The target was a bacterial cupin type-1 domain-containing protein.

Target sequence: MNQPLKISLNSQNSFKLKDLTMKLSESEAFFDGNTEVHFHFSDLYMVISGKATVIIGNKFTGGVEIEDGEIRNCKIENPVKYEIKKGDLLLIPAGFAHKVKTGRFKFMQFVIKIPYGEVI

Starting minibinder sequence: MSEEEKKKLKKYIDLLIEATVNLNKLQVGNAEEVEVIKREQEGNVVSYYVKVKKDGETFYFLVIAEINPETQEIKLKIDEIEEEEVQ

Modelled complex:
Amino acid sequence: MNQPLKISLNSQNSFKLKDLTMKLSESEAFFDGNTEVHFHFSDLYMVISGKATVIIGNKFTGGVEIEDGEIRNCKIENPVKYEIKKGDLLLIPAGFAHKVKTGRFKFMQFVIKIPYGEVI
Amino acid sequence: MSEEEKKKLKKYIDLLIEATVNLNKLQVGNAEEVEVIKREQEGNVVSYYVKVKKDGETFYFLVIAEINPETQEIKLKIDEIEEEEVQ
Repeated sequence: MNQPLKISLNSQNSFKLKDLTMKLSESEAFFDGNTEVHFHFSDLYMVISGKATVIIGNKFTGGVEIEDGEIRNCKIENPVKYEIKKGDLLLIPAGFAHKVKTGRFKFMQFVIKIPYGEVI
Repeated sequence: MSEEEKKKLKKYIDLLIEATVNLNKLQVGNAEEVEVIKREQEGNVVSYYVKVKKDGETFYFLVIAEINPETQEIKLKIDEIEEEEVQ
């Protein structure tokens, strides 16, 4: 299984993205988001403005399955923090529990779905 | 479409310009210059024509975004095109 990966837009690496589904996500300052798990796709966060801490773990307990492959409000085991800001992308592999926290800045990003089995 | 709906759509279209620039930087890896040179809109579908320069080479991309007005979900397709296709 892949690990979370933080990527800079200034990276020499290229990523061929052809067909995307994405949604704008806006968070106020001092936001503490709900924990989510997606089993059928990975998330690629593309930061537009502000800063956030994304807390991620490959294991979790509890939560509620709100639809096939979608868990909410679970507890992240052995969490790892990723700091992201404008110019950063963050790949969160399918099956990893994650949540978004903001500090003093409003935060805006596009959340891109990467279908299971596709390589970024 | 109401004036509020038009303003909301314009916000998304403007934010998609930055997303389009970022996505095309990823297509070629650390592009030197990325510019949206033409934009076309038909309702909730927007086409962005993008010129990318890297290492003395020029690339052109067509980015088509369809914005779902109910869900705010965006379906986006990126294809490399030739200069003569930029119209």

All structures and effects reported here were computed predictions, not measurements.

As a result of L26R+L76E, much of the predicted affinity of the starting design was lost. Binder Leu26, in helix 1, had packed against target Leu9, Phe15 and Leu89, while binder Leu76, in strand 4, had lain against target Leu20. The mutant could not be placed reliably on the target, plausibly because charges were costly to bury in these nonpolar sites.

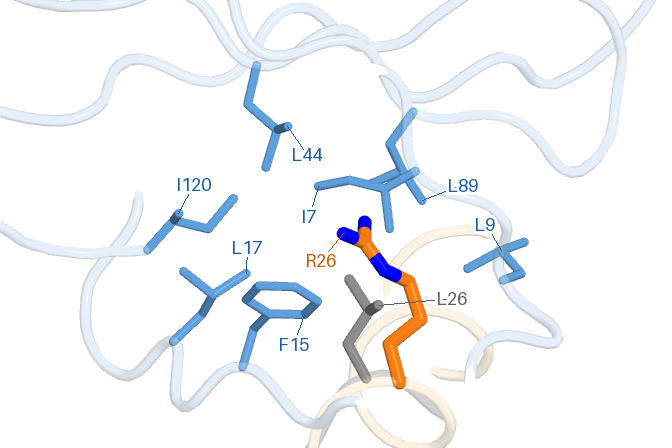
L26R overlaid on the earlier pose near target Leu9, Phe15 and Leu89, with the old side chain gray, the new one orange and target residues blue. Throughout, dashed lines are the polar contacts of just the one model drawn; the description keeps to bonds found in a majority of the models.

As a variant of the starting design, K25R+Q27K was a stronger predicted binder and became the working design. In binder helix 1, Arg25 grazed target Leu9, where lysine had made no stable contact. Binder Lys27 kept the hydrogen bond to the target Leu17 backbone, though the main-chain bond from position 27 to target Lys16 disappeared. Binder Ile78 gained packing against target Leu17, and binder Asn30 left target Asn10. The benefit could not be assigned to either substitution alone.

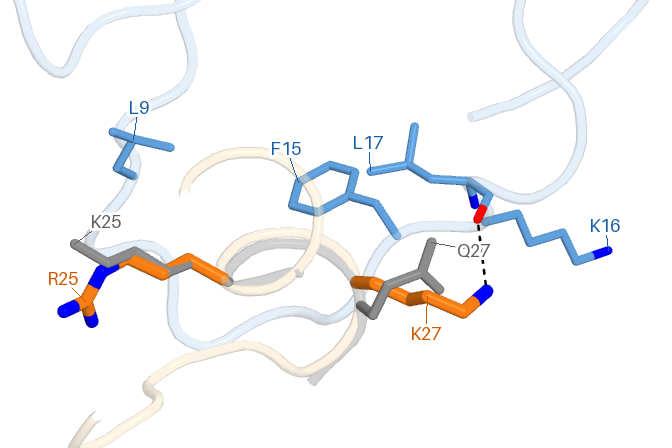
K25R+Q27K beside target Leu9, Phe15, Lys16 and Leu17.

Carrying N30A+L62H, the binder was predicted to attach far less firmly than the working design. Ala30, in a binder loop, retained the backbone hydrogen bond to target Ser11 and the packing against target Gln12. Neither leucine nor histidine at binder position 62, in strand 3, held a lasting target contact, so the contacts left the decline unexplained.

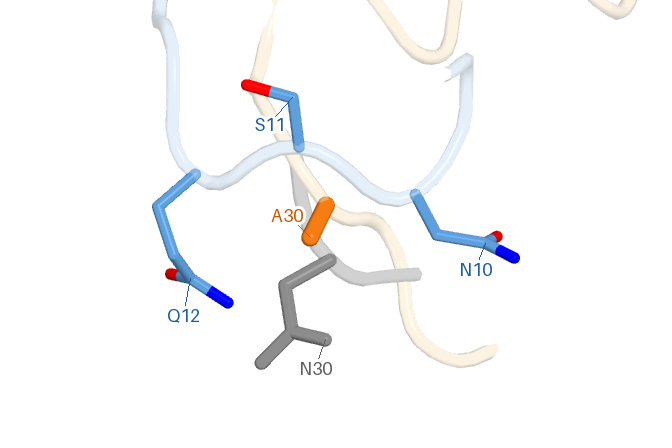
N30A beside target Asn10, Ser11 and Gln12.

With K11E+E73L, the binder was expected to bind much less readily. Binder Lys11 in helix 1 and Glu73 in strand 4 had formed salt bridges with target Glu26 and Lys113, respectively, and both were lost. Binder Leu73 rested against target Lys23 instead of Thr21, and binder Leu16 reached target Met22. The new nonpolar contacts apparently did not compensate for the lost charge pairs.

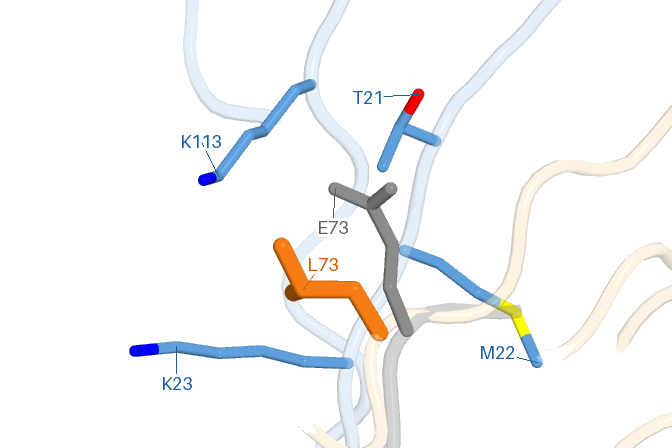
E73L among target Thr21, Met22, Lys23 and Lys113.

When the binder carried I74V+K77E, its predicted affinity fell sharply. In strand 4, binder Ile74 had paired backbones with target Met22 and packed against both that residue and Phe110, while binder Lys77 had only brushed target Lys18 and Asp19. No dependable complex emerged. The shorter valine may have underfilled its site, or the glutamate may have been repelled by target Asp19.

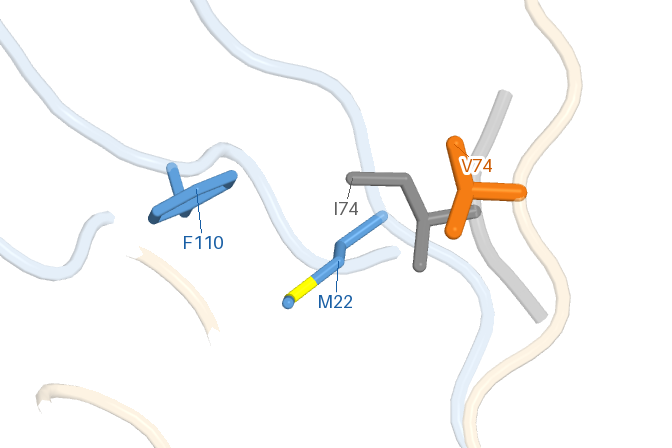
I74V overlaid on the earlier pose near target Met22 and Phe110.

For L16A+L26I, binding was expected to decrease greatly relative to the working design. Binder Leu16, in helix 1, had covered target Phe110, and binder Leu26 had fitted among target Leu9, Phe15, Leu17 and Leu89. The mutant's position was uncertain. Alanine offered less nonpolar surface, and isoleucine branched closer to the backbone, so either could have spoiled the fit.

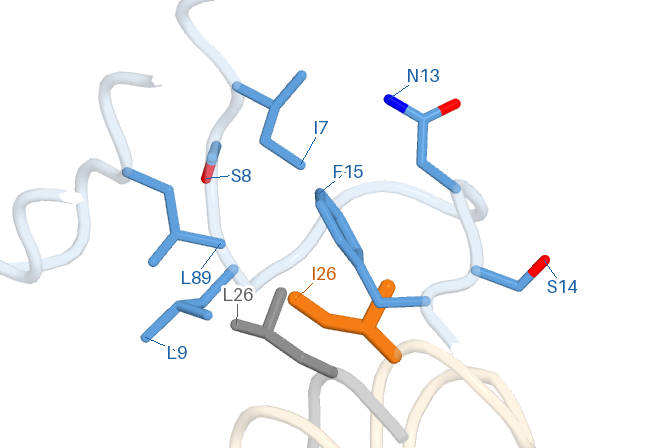
L26I near target Leu9, Phe15 and Leu89.

K27Q+L62Y brought a large loss of predicted affinity. The restored binder Gln27 still hydrogen-bonded to the target Leu17 backbone and also packed against that residue, while binder Tyr62 made no persistent target contact. Elsewhere helix 1 rearranged its contacts: binder Lys11 lost its salt bridge to target Glu26, binder Leu15 left target Leu24, and binder Leu16 exchanged target Phe110 for Met22. Since both substitutions of Leu62 had accompanied declines, an indirect role in supporting the binder fold was possible, though unproven.

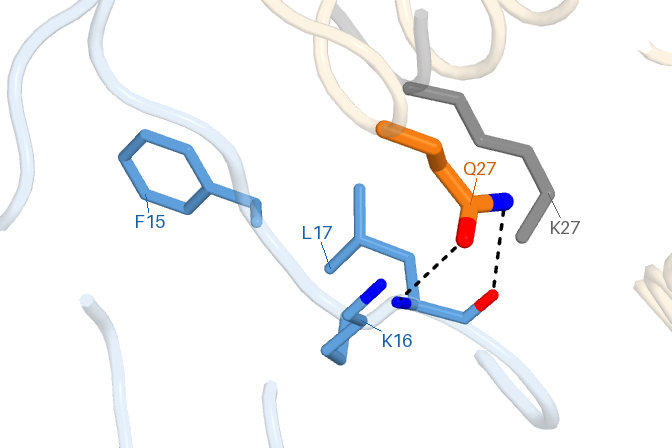
K27Q beside target Phe15, Lys16 and Leu17.

The K11E+E73R mutant was a far weaker predicted binder than the working design. It had no credible modelled pose. Reversing both charges would have set binder Glu11 against target Glu26 and binder Arg73 against target Lys113, probably turning attraction into repulsion.

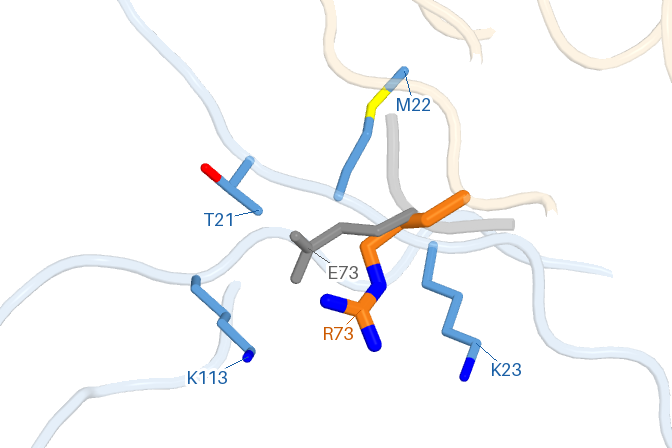
E73R overlaid on the earlier pose near target Thr21, Lys23 and Lys113.

Bearing N30A+E73I, the binder was modelled as attaching much less firmly. Its placement was unresolved. Isoleucine could not have replaced the salt bridge from binder Glu73 to target Lys113, although the loop substitution, shared with an earlier unfavorable mutant, may also have contributed.

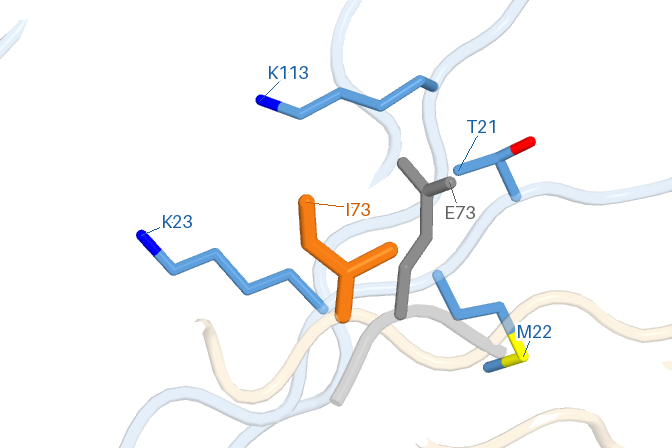
E73I among target Thr21, Met22, Lys23 and Lys113.

With L16M+K75Y, the binder was predicted to bind far less readily. Binder Lys75, in strand 4, had only skimmed target Leu20 and Thr21, whereas binder Leu16 had packed against target Phe110. No trustworthy arrangement was obtained. Methionine preserved nonpolar character but not leucine's shape, and its effect was inseparable from that of the bulky tyrosine.

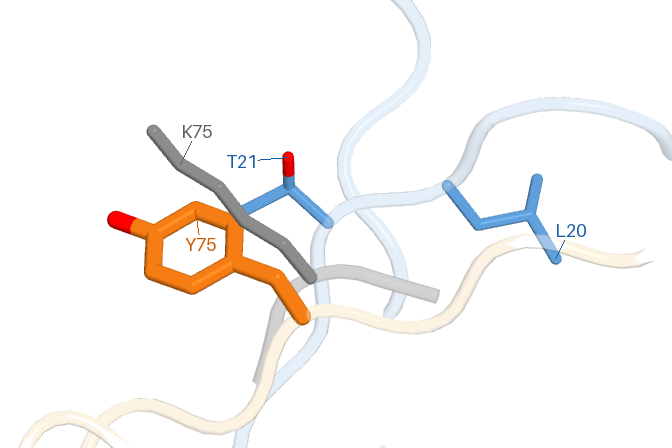
K75Y overlaid on the earlier pose near target Leu20 and Thr21.

When the binder carried L16G+G29H, its expected affinity dropped steeply. Binder Gly29, in a loop, had lightly touched the target stretch from Ser11 to Ser14. The mutant could not be docked with confidence. Glycine at binder position 16 removed the side chain facing target Phe110 and may have loosened the helix, while histidine may have crowded the loop.

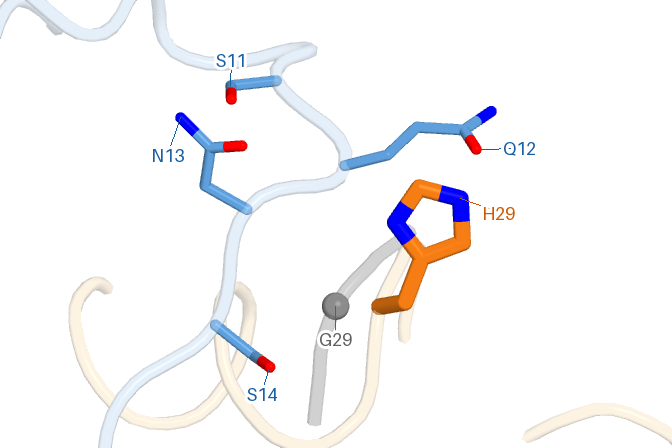
G29H beside target Ser11, Gln12, Asn13 and Ser14.

For A19R+N30S, binding was expected to fall well below that of the working design. Binder Ala19, in helix 1, had sat against target Phe110, and binder Asn30 against target Ser11 and Gln12. The resulting complex was too uncertain to interpret, but a long, charged arginine seemed poorly suited to the nonpolar site that alanine had occupied.

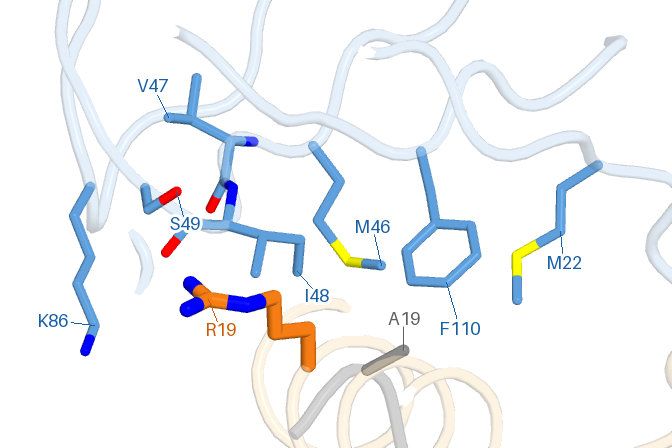
A19R overlaid on the earlier pose near target Met22, Met46, Ile48 and Phe110.

As a result of L26M+E73D, predicted affinity was greatly reduced. Both substitutions were conservative, yet no reliable binding mode remained. Methionine may have fitted less well around target Phe15 and Leu89, and the shorter aspartate may have fallen short of target Lys113. Matching polarity or charge was apparently insufficient at one or both positions.

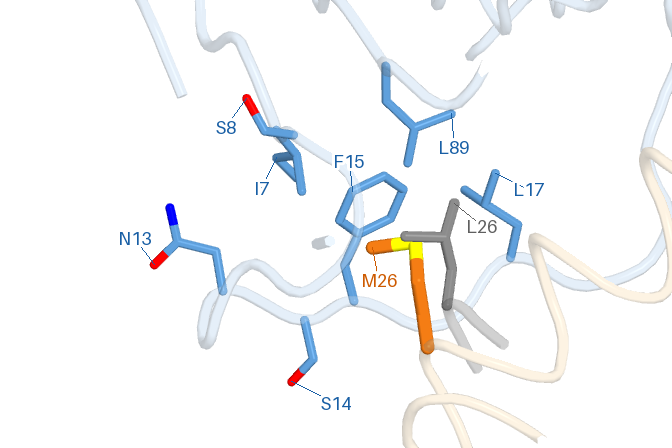
L26M near target Phe15, Leu17 and Leu89.

As a variant of the working design, K11R+P69L was a stronger predicted binder and replaced it. Binder Arg11 preserved the salt bridge to target Glu26, perhaps with better geometry through its broad guanidinium group. Binder loop position 69 had no regular target contact as proline or leucine. Binder Glu73 gained packing against target Lys23, while binder Tyr12 and Asn22 left target Leu24 and Met46, respectively. These shifts did not establish which substitution helped.

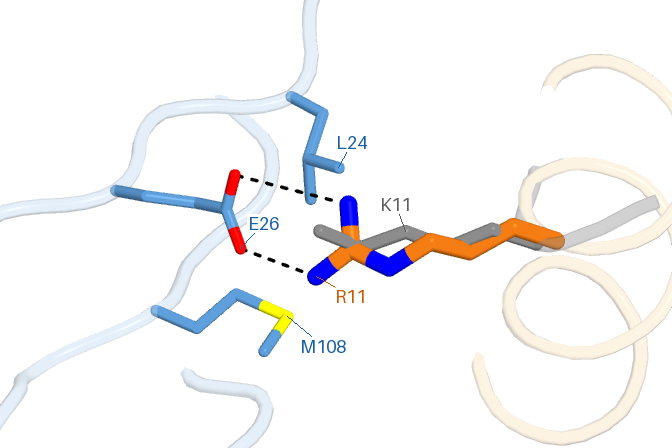
K11R near target Leu24, Glu26 and Met108.

Carrying L26V+I78V, the binder was predicted to attach far less firmly than the new working design. Binder Ile78, in strand 4, had paired backbones with target Lys18 and, like binder Leu26, had packed against target Leu17. The mutant lacked a well-defined pose. Shortening both side chains may have left this shared nonpolar patch underfilled.

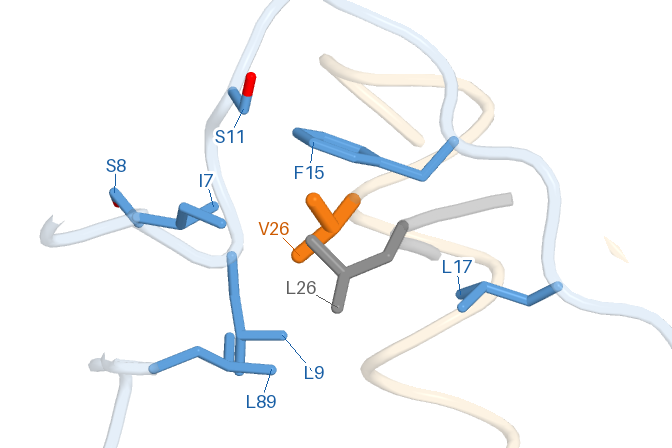
L26V overlaid on the earlier pose near target Leu9, Phe15, Leu17 and Leu89.

With G29L+L76I, the binder was expected to bind much less readily. Binder Leu76 had packed against target Leu20 and Met22 while pairing backbones with the former. No convincing complex was found. Isoleucine's different branching may have disturbed that packing, or the binder loop near target Ser11 to Ser14 may have needed glycine's small size and flexibility.

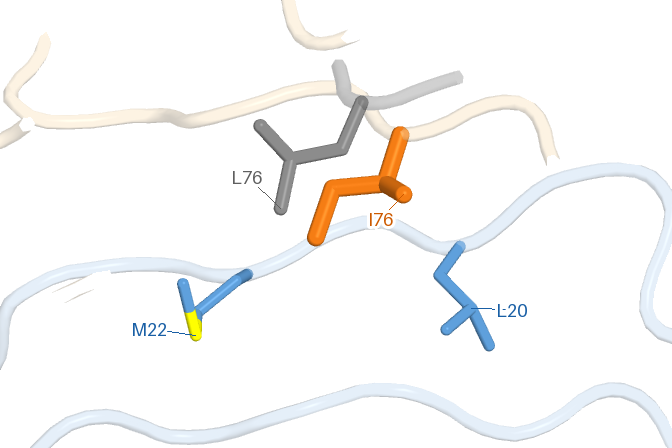
L76I beside target Leu20 and Met22.

When the binder carried N22I+I78Y, its computed affinity fell markedly. In helix 1, binder Ile22 contacted target Met46 and Gly87 instead of Leu9. Binder Tyr78 merely grazed target Lys18 and Asp19, without isoleucine's backbone bond or its packing against target Leu17. The salt bridges from binder Glu73 to target Lys113 and from binder Asp79 to target Lys18 also disappeared, suggesting that strand 4 had loosened.

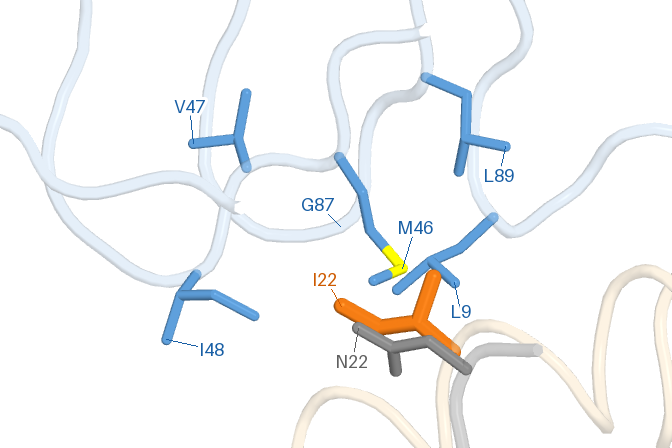
N22I near target Leu9, Met46, Gly87 and Leu89.

For L16V+A19L, binding was expected to decrease substantially relative to the working design. Binder Val16 scarcely reached target Phe110, whereas binder Leu19 kept that contact and added target Met22 and Met46. However, binder Glu18 lost its salt bridge to target Lys86, and binder Arg25 and Leu26 left target Leu9 and Leu17, respectively. The added bulk at position 19 may have displaced the helix.

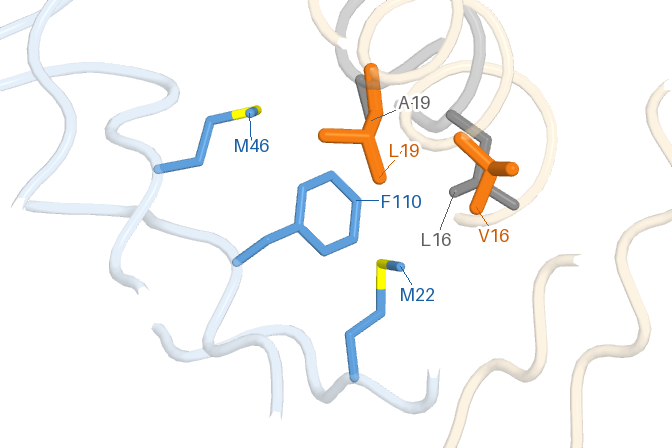
L16V+A19L beside target Met22, Met46 and Phe110.

K27Y+N30W caused a large loss of predicted affinity. Binder Tyr27 lay along target Lys16, Leu17 and Lys18 without the hydrogen bond to the Leu17 backbone. Binder Trp30 packed against target Asn10, giving up the backbone bond to target Ser11 and the contact with Gln12. Binder Leu26 also lost target Phe15 and Leu17, and binder Ile78 lost target Leu17. The aromatic rings seemed to have gained surface contact at the expense of the neighboring fit.

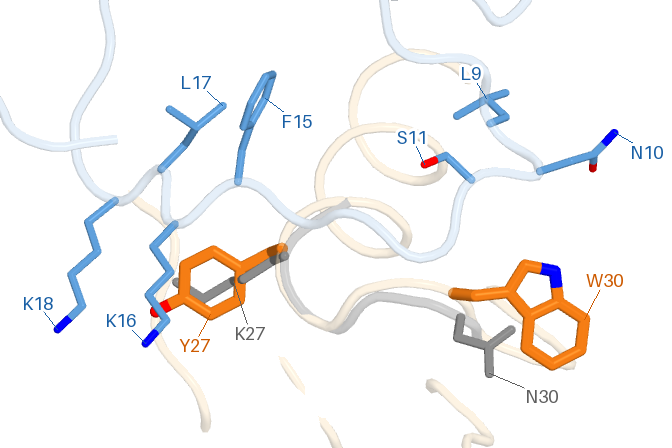
K27Y+N30W near target Asn10, Ser11, Phe15, Lys16 and Leu17.

The best design overall carried K11R+K25R+Q27K+P69L. It was predicted to bind far better than the starting design, with a confidently modelled interface.

Final sequence: MSEEEKKKLKRYIDLLIEATVNLNRLKVGNAEEVEVIKREQEGNVVSYYVKVKKDGETFYFLVIAEINLETQEIKLKIDEIEEEEVQ

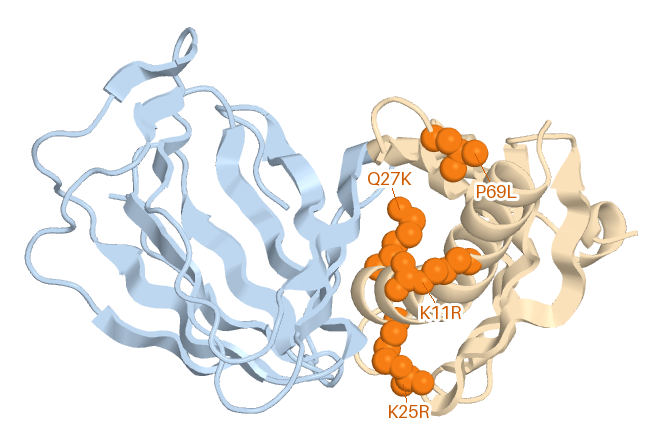
The final complex, with the target pale blue, the binder pale orange and side chains differing from the start shown as orange spheres.

The predictions favored a helix and a strand presenting closely fitted nonpolar side chains. In binder helix 1, Leu15, Leu16 and the small Ala19 covered target Phe110, Leu23 met target Leu20 and Met46, and Leu26 fitted among target Leu9, Phe15, Leu17 and Leu89. In binder strand 4, Ile74, Leu76 and Ile78 combined aliphatic packing with backbone hydrogen bonds to target Met22, Leu20 and Lys18, respectively.

Around this core, the predictions favored complementary charges: binder Arg11 opposite target Glu26, and binder Glu18, Glu73 and Asp79 opposite target Lys86, Lys113 and Lys18, respectively. They also favored retaining binder Arg25, Lys27, Gly29 and Asn30 along the target loop. They argued against buried charges, broken salt bridges, added bulk at binder positions 19, 27, 29, 30 and 78, and even conservative changes at 16, 26, 73, 74 and 76. Because substitutions were always made in pairs, each single-position preference remained an inference.